User: The target is a bacterial YgiT-type zinc finger domain-containing protein: MTDQEQCAFCGNTHLTAKTTRYLHQAQGEMLIVEHVPCIECDFCGEQYFDVQVLKQIEADHQAINEHRKQPARFVKVAVDEFRAA

The starting antibody Fv, numbered sequentially along each chain, is: VH: QVQLVESGGGVVRPGRSLRLSCAASGFTFSFYSMNWVRQAPGKGLEWVAYIDSYGGDTYYRDSVKGRFTISRDDSKNTLYLQMNSLRTEDTAVYYCARDGFYSPSLGILLDGLGVWGLGTTVTVSS VL: DIVMTQSPLSLSVTPGEPASISCRSSQSVVSSYGYNYLDWYLQKPGHSPQLLIYLASKRFSGVPDRFSGSGSGTEYTLKISRVEAEDVGVYYCMQDLEFPYTFGQGTKLEIK

The two are predicted to dock like this:
Amino acid sequence: MTDQEQCAFCGNTHLTAKTTRYLHQAQGEMLIVEHVPCIECDFCGEQYFDVQVLKQIEADHQAINEHRKQPARFVKVAVDEFRAA
Amino acid sequence: QVQLVESGGGVVRPGRSLRLSCAASGFTFSFYSMNWVRQAPGKGLEWVAYIDSYGGDTYYRDSVKGRFTISRDDSKNTLYLQMNSLRTEDTAVYYCARDGFYSPSLGILLDGLGVWGLGTTVTVSS
Amino acid sequence: DIVMTQSPLSLSVTPGEPASISCRSSQSVVSSYGYNYLDWYLQKPGHSPQLLIYLASKRFSGVPDRFSGSGSGTEYTLKISRVEAEDVGVYYCMQDLEFPYTFGQGTKLEIK
């Protein structure tokens, strides 16, 4: 989102506050965070977050990986390999 | 034009209260997290408090916890700082400042305090 | 709290010459995902602070390209390739990795 509140991706000016499911990936690890507040572009769907939201998710993910925090639950994720033929 | 204007500063005796206001214009105030930062005469910058844009979660420097309350009224595009039990060491120019945004596909678009107000002076003296 | 230490605390620079300001943090200001939460601000005499550099190296909108930032971990540097008269003021680094946000003590830049 620009200073003139245009979507930084597509330029559209219609933006809506909502909550979303956020998938955070780093260092080969994944975390799903539910109900994360954001501002979403109504045209292209690009989402914008307070930087503090990102910092909190980064800190929580690190804490979970280091066993200093328990996640609410775990889900099973299928892993497959691409095959050319 | 994006602008922040603080008001409510003044001269008060220790133990009294003041309420600072920060009027926002030129942007959608409700989209942004906000901060108060202060500067004592002849000294450096000191962060005071933060309020988010969504749930009203707040954070404070230790020296003001329990005495200061940051709040916002999005319908009036206004940020507030209620300062109770004022001390001489609270004497400073108080600035409001707008925090940054992140987008997963574009990265952090702005980190830090990109828009600052003009400042309002609080003097606490006996 | 993360303590930010600037050096030098004062600079006197001939116009057109380079300047360099250091900022050291008492602990890393880098997130586990690689973001350097280190910003630089300039406060010109009689004015509010203004953002120059964020995420250690990204120039804020409207900041001249003679300003550059670098560093990682606990050591960061702001450089001005050719100092101009308008660059006079006090420079602050700030970490915003975690609350409380903390500033360095400031570096006063003057023209000889």

Reply: Every structure and outcome here is a model's prediction, not a measurement.

User: What do heavy Y102V and L109M in CDR-H3 do?

Reply: Predicted binding is about unchanged, so the starting design remains the incumbent, the best so far. Heavy V102 loses the hydrogen bond and packing with target Y22 but keeps the backbone pairing with target F49. Heavy M109 gives up target Y48 and only grazes V51.

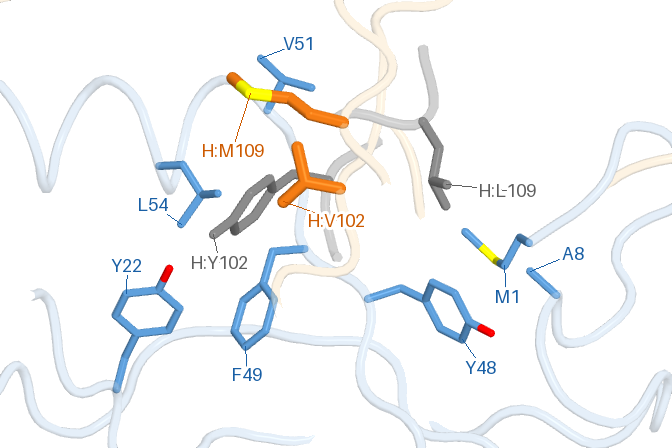
Heavy Y102V and L109M near target Y22, F49 and V51, with old side chains gray, new ones orange and target residues blue. In every panel, a dashed line is a polar contact in that particular model; the text goes by what most predictions agree on, which may be fewer bonds.

User: What about heavy F31Y in CDR-H1 with heavy L106P in CDR-H3?

Reply: The modelled interaction gets weaker. In the incumbent, heavy F31 rests against target M1, L15 and I39, and heavy L106 against target A8 and F9. The variant has no reliable placement, but a hydroxyl may suit that greasy patch poorly, and proline may distort the loop.

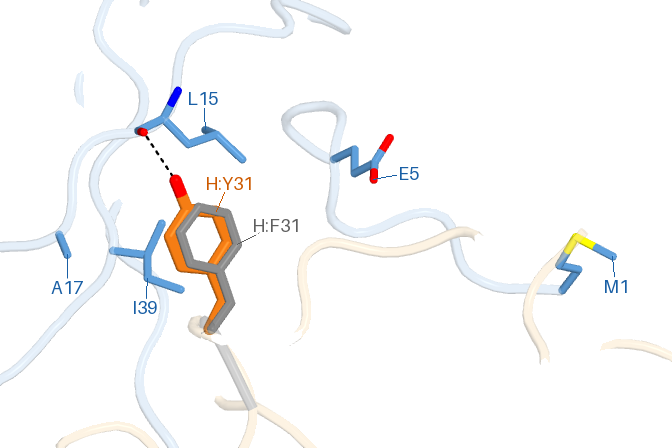
Heavy F31Y near target M1, L15 and I39.

User: And heavy S53R in CDR-H2 with light Y35L in CDR-L1?

Reply: This pair is predicted to impair binding. Heavy S53 hydrogen-bonds to target D50, and light Y35 lies against target L54. Arginine could be too bulky despite its complementary charge, though the new contacts are too uncertain to tell.

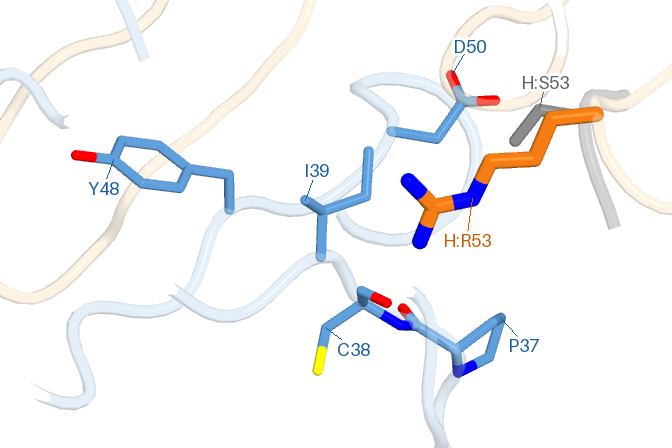
Heavy S53R near target P37, Y48 and D50.

User: How do heavy F31M and light Y35F fare?

Reply: The variant is less likely to bind, by the model. Both side chains remain hydrophobic where the originals meet target M1, L15, I39 and L54. With no dependable pose, contacts do not explain the decline.

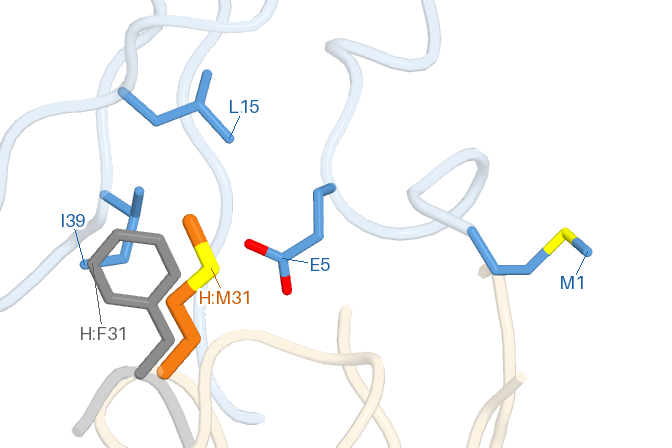
Heavy F31M beside target M1, L15 and I39.

User: What happens with heavy S103Q in CDR-H3 and light Y35D?

Reply: Predicted binding weakens, and the placement is uncertain. Heavy S103 hydrogen-bonds to target E46 and the Q47 backbone, an arrangement glutamine may be too long for. Light D35 would put a negative charge near target E58.

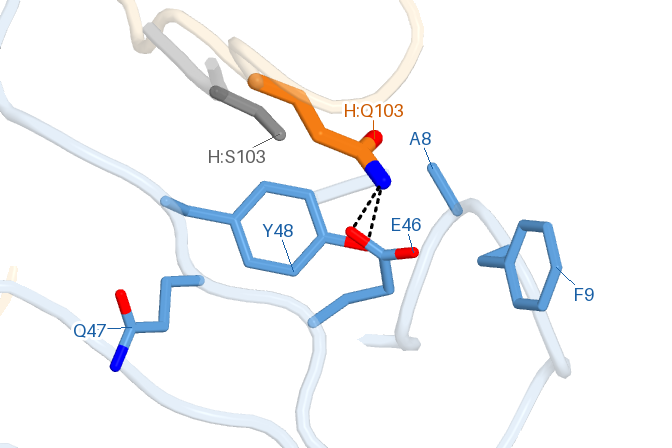
Heavy S103Q near target E46, Q47 and Y48.

User: And heavy S103D with heavy L109F?

Reply: The modelled interaction gets much weaker, with no trustworthy pose. Both original residues lean on target Y48. Aspartate may repel target E46, serine's former partner, while phenylalanine may crowd the loop; this round cannot separate the two.

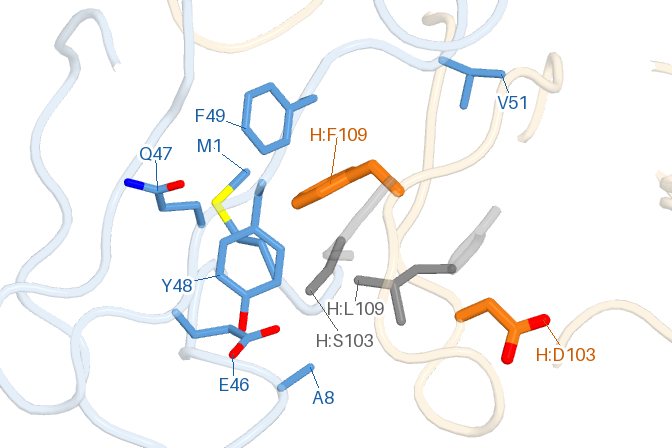
Heavy S103D and L109F laid onto the earlier design's pose, near target E46, Y48 and V51.

User: What of light Y35N with light Y101F in CDR-L3?

Reply: They are predicted to improve binding, and both enter the incumbent. Light N35 trades packing against target L54 for a hydrogen bond to target E58. A neutral donor plausibly suits that carboxylate better than the leucine, phenylalanine or aspartate tried earlier. Light residue 101 only brushes target Q52 and K55 before and after, though its share cannot be excluded. Heavy L109 also leaves target Y48.

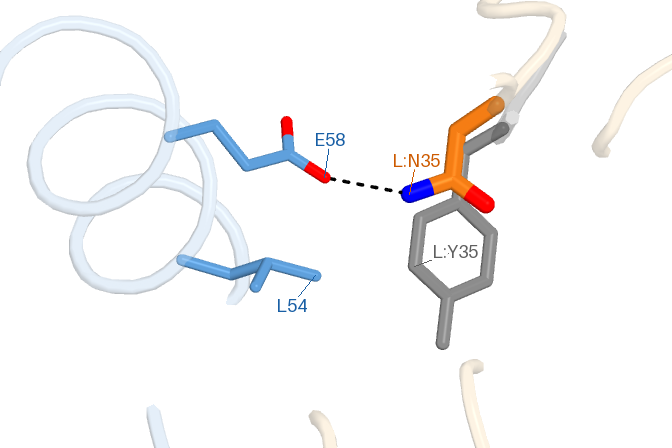
Light Y35N beside target L54 and E58.

User: How about heavy Y102F and L109K?

Reply: By the model, this variant is far less likely to bind, and its position is unresolved. Phenylalanine cannot hydrogen-bond to target Y22, but neither can the valine tolerated earlier. Suspicion therefore falls on lysine, which brings a charge where heavy L109 now meets hydrophobic target V51 and L54.

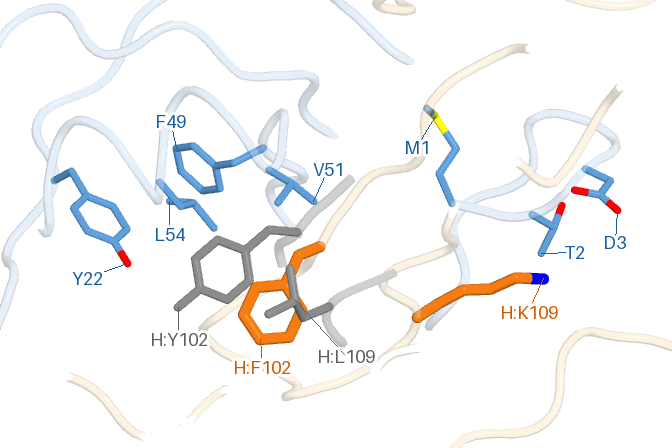
Heavy Y102F and L109K near target Y22, V51 and L54.

User: What do heavy F31I and L109I give?

Reply: A weaker modelled interaction. Heavy I31 keeps target I39 but loses M1 and L15, while heavy I109 keeps target L54 but loses V51. Shape and reach seem to matter beyond hydrophobicity alone.

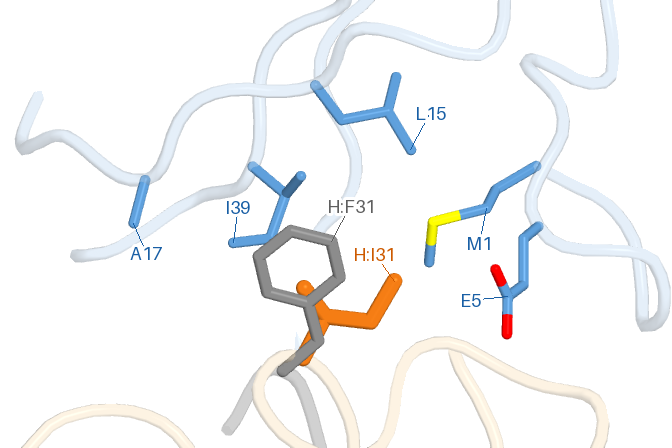
Heavy F31I near target M1, L15 and I39.

User: And heavy F27R in CDR-H1 with light Y37E in CDR-L1?

Reply: The pair is predicted to impair binding. Heavy R27 turns packing against target E5 into a salt bridge, and light E37 forms one with target K55. However, light Y37's hydrogen bond to target E58 goes, as does heavy-chain packing against target L15 and V51. The new charge pairs may not repay those losses.

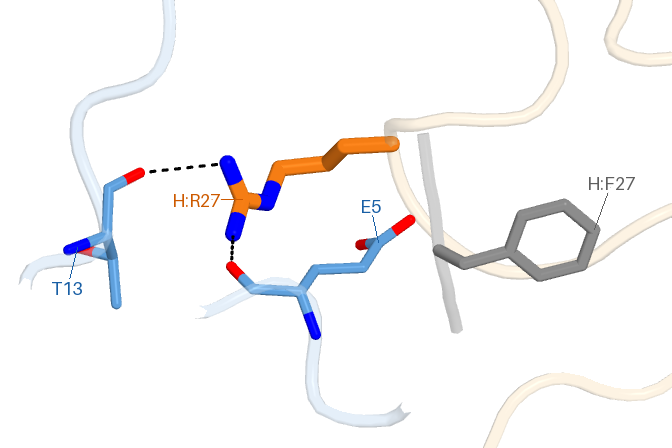
Heavy F27R beside target E5 and T13.

User: What follows from heavy Y32R in CDR-H1 and heavy D52S in CDR-H2?

Reply: The modelled interaction gets much stronger, making this the incumbent. Heavy Y32 lies against target M1, whereas R32 only skims target M1 and D3. Heavy D52 has no steady contact and S52 just reaches target D50, while neighbouring heavy S53 gains a backbone hydrogen bond to it. These modest changes, with some losses elsewhere, hardly explain so large a gain. Adding a positive charge and removing a negative one may suit these acidic patches.

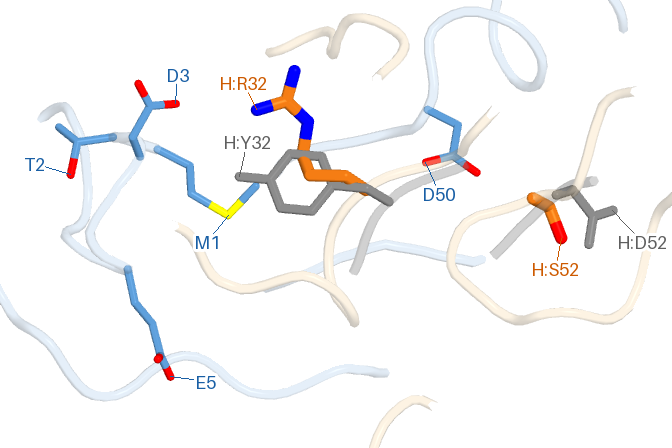
Heavy Y32R and D52S near target M1, D3 and D50.

User: What about heavy Y102W and G107D in CDR-H3?

Reply: Binding becomes more likely, by the model, and both substitutions are carried forward. Heavy W102 loses the hydrogen bond to target Y22 but retains packing against target Y22, F49 and L54, plus the backbone pairing. Its larger ring may cover that surface better. Heavy residue 107 has no lasting contact either way, though an indirect effect is possible.

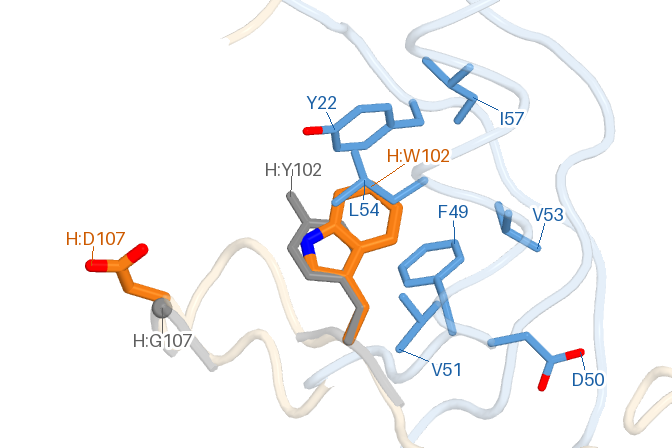
Heavy Y102W and G107D with target Y22, F49 and L54.

User: How do heavy S33Y in CDR-H1 and light F99Y in CDR-L3 fare?

Reply: They are predicted to impair binding severely. Heavy Y33 presses against target D50 and Q52, where serine barely reaches D50. Heavy S53 loses its hydrogen bonds to that aspartate, and heavy D99 brings a like charge close to it, suggesting that bulk disrupts this polar site. Light Y99 also loses most of phenylalanine's contact with target Q52.

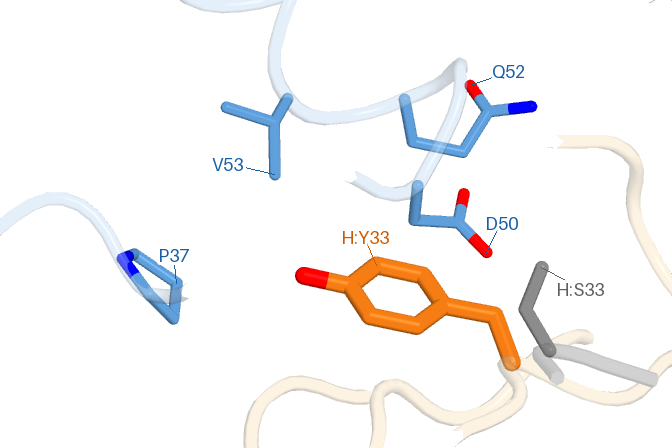
Heavy S33Y near target D50 and Q52.

User: And heavy F31L with light D96Q in CDR-L3?

Reply: The modelled interaction weakens sharply. Light Q96 keeps the backbone hydrogen bond to target K55 but forfeits the salt bridge. Heavy L31 holds target L15 and I39 while exchanging M1 for Y48. Losing either the charge pair or the ring could be responsible.

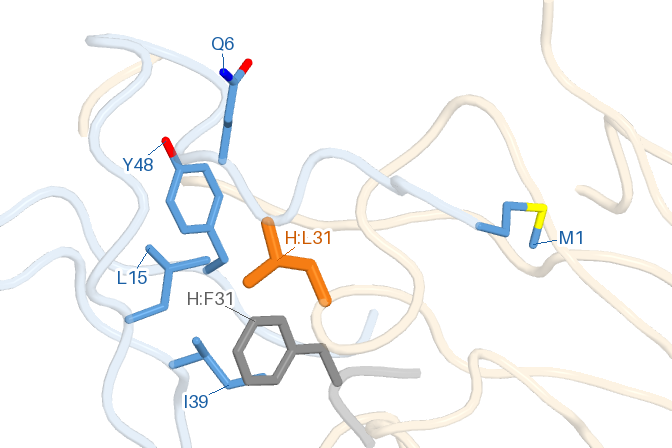
Heavy F31L near target L15, I39 and Y48.

User: What if heavy W102Y and light N35Y restore those tyrosines?

Reply: Predicted binding weakens, so the incumbent stands. Heavy Y102 regains its hydrogen bond to target Y22, but light Y35 loses asparagine's bond to target E58, and light S31 and Y37 stop packing against that glutamate. This supports heavy W102, light N35 or both, without isolating either.

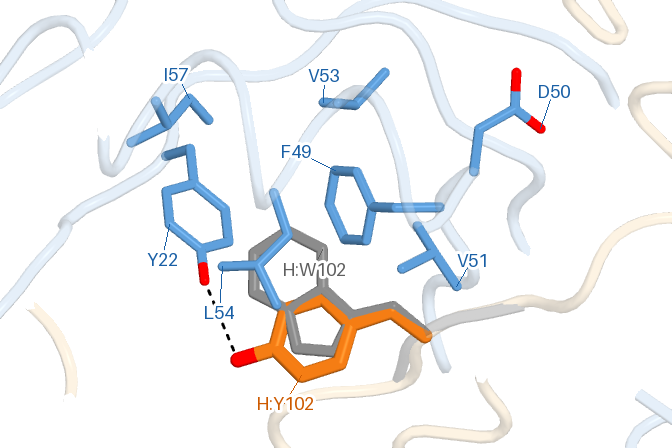
Heavy W102Y beside target Y22, F49 and L54.

User: Which design comes out best?

Reply: The one carrying heavy Y32R, D52S, Y102W and G107D with light Y35N and Y101F. By the model, it is far more likely to bind than the start, and its interface is confidently placed.

Its sequence is: VH: QVQLVESGGGVVRPGRSLRLSCAASGFTFSFRSMNWVRQAPGKGLEWVAYISSYGGDTYYRDSVKGRFTISRDDSKNTLYLQMNSLRTEDTAVYYCARDGFWSPSLDILLDGLGVWGLGTTVTVSS VL: DIVMTQSPLSLSVTPGEPASISCRSSQSVVSSYGNNYLDWYLQKPGHSPQLLIYLASKRFSGVPDRFSGSGSGTEYTLKISRVEAEDVGVYYCMQDLEFPFTFGQGTKLEIK

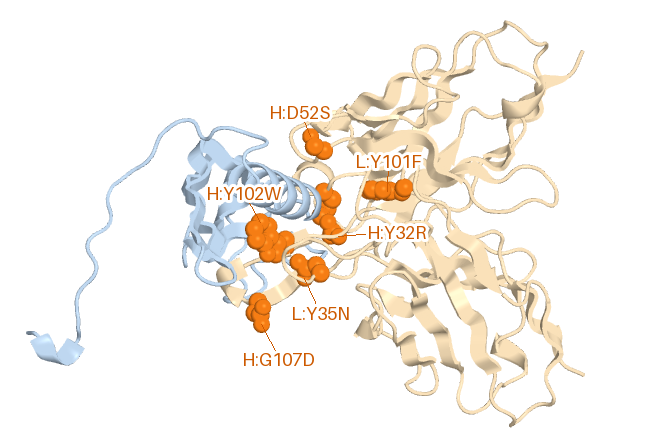
The whole final complex, with the target pale blue, the binder pale orange and side chains that differ from the start as orange spheres.

User: What does this target want from a binder?

Reply: The predictions favor a hydrophobic centre with well-matched polar partners around it. Heavy residue 102 pairs its backbone with target F49, and tryptophan there covers target Y22, F49 and L54. Heavy L109 supplies nonpolar contact with target V51 and L54. Heavy F31 spans target M1, L15 and I39; every replacement fares worse, though always alongside another substitution.

The target's acidic residues favor donors and positive charges: heavy R32 and R98 form salt bridges with target D3 in the final model, heavy S53 bonds to target D50, and light S31, N35 and Y37 bond to target E58. Target K55 favors acidic partners, light D96 and heavy D111.

The paired substitutions suggest keeping heavy 33, 53 and 103 small, and avoiding charge at heavy 109 or acids facing target E46, D50 and E58. They also caution against gaining salt bridges at the expense of existing packing and hydrogen bonds.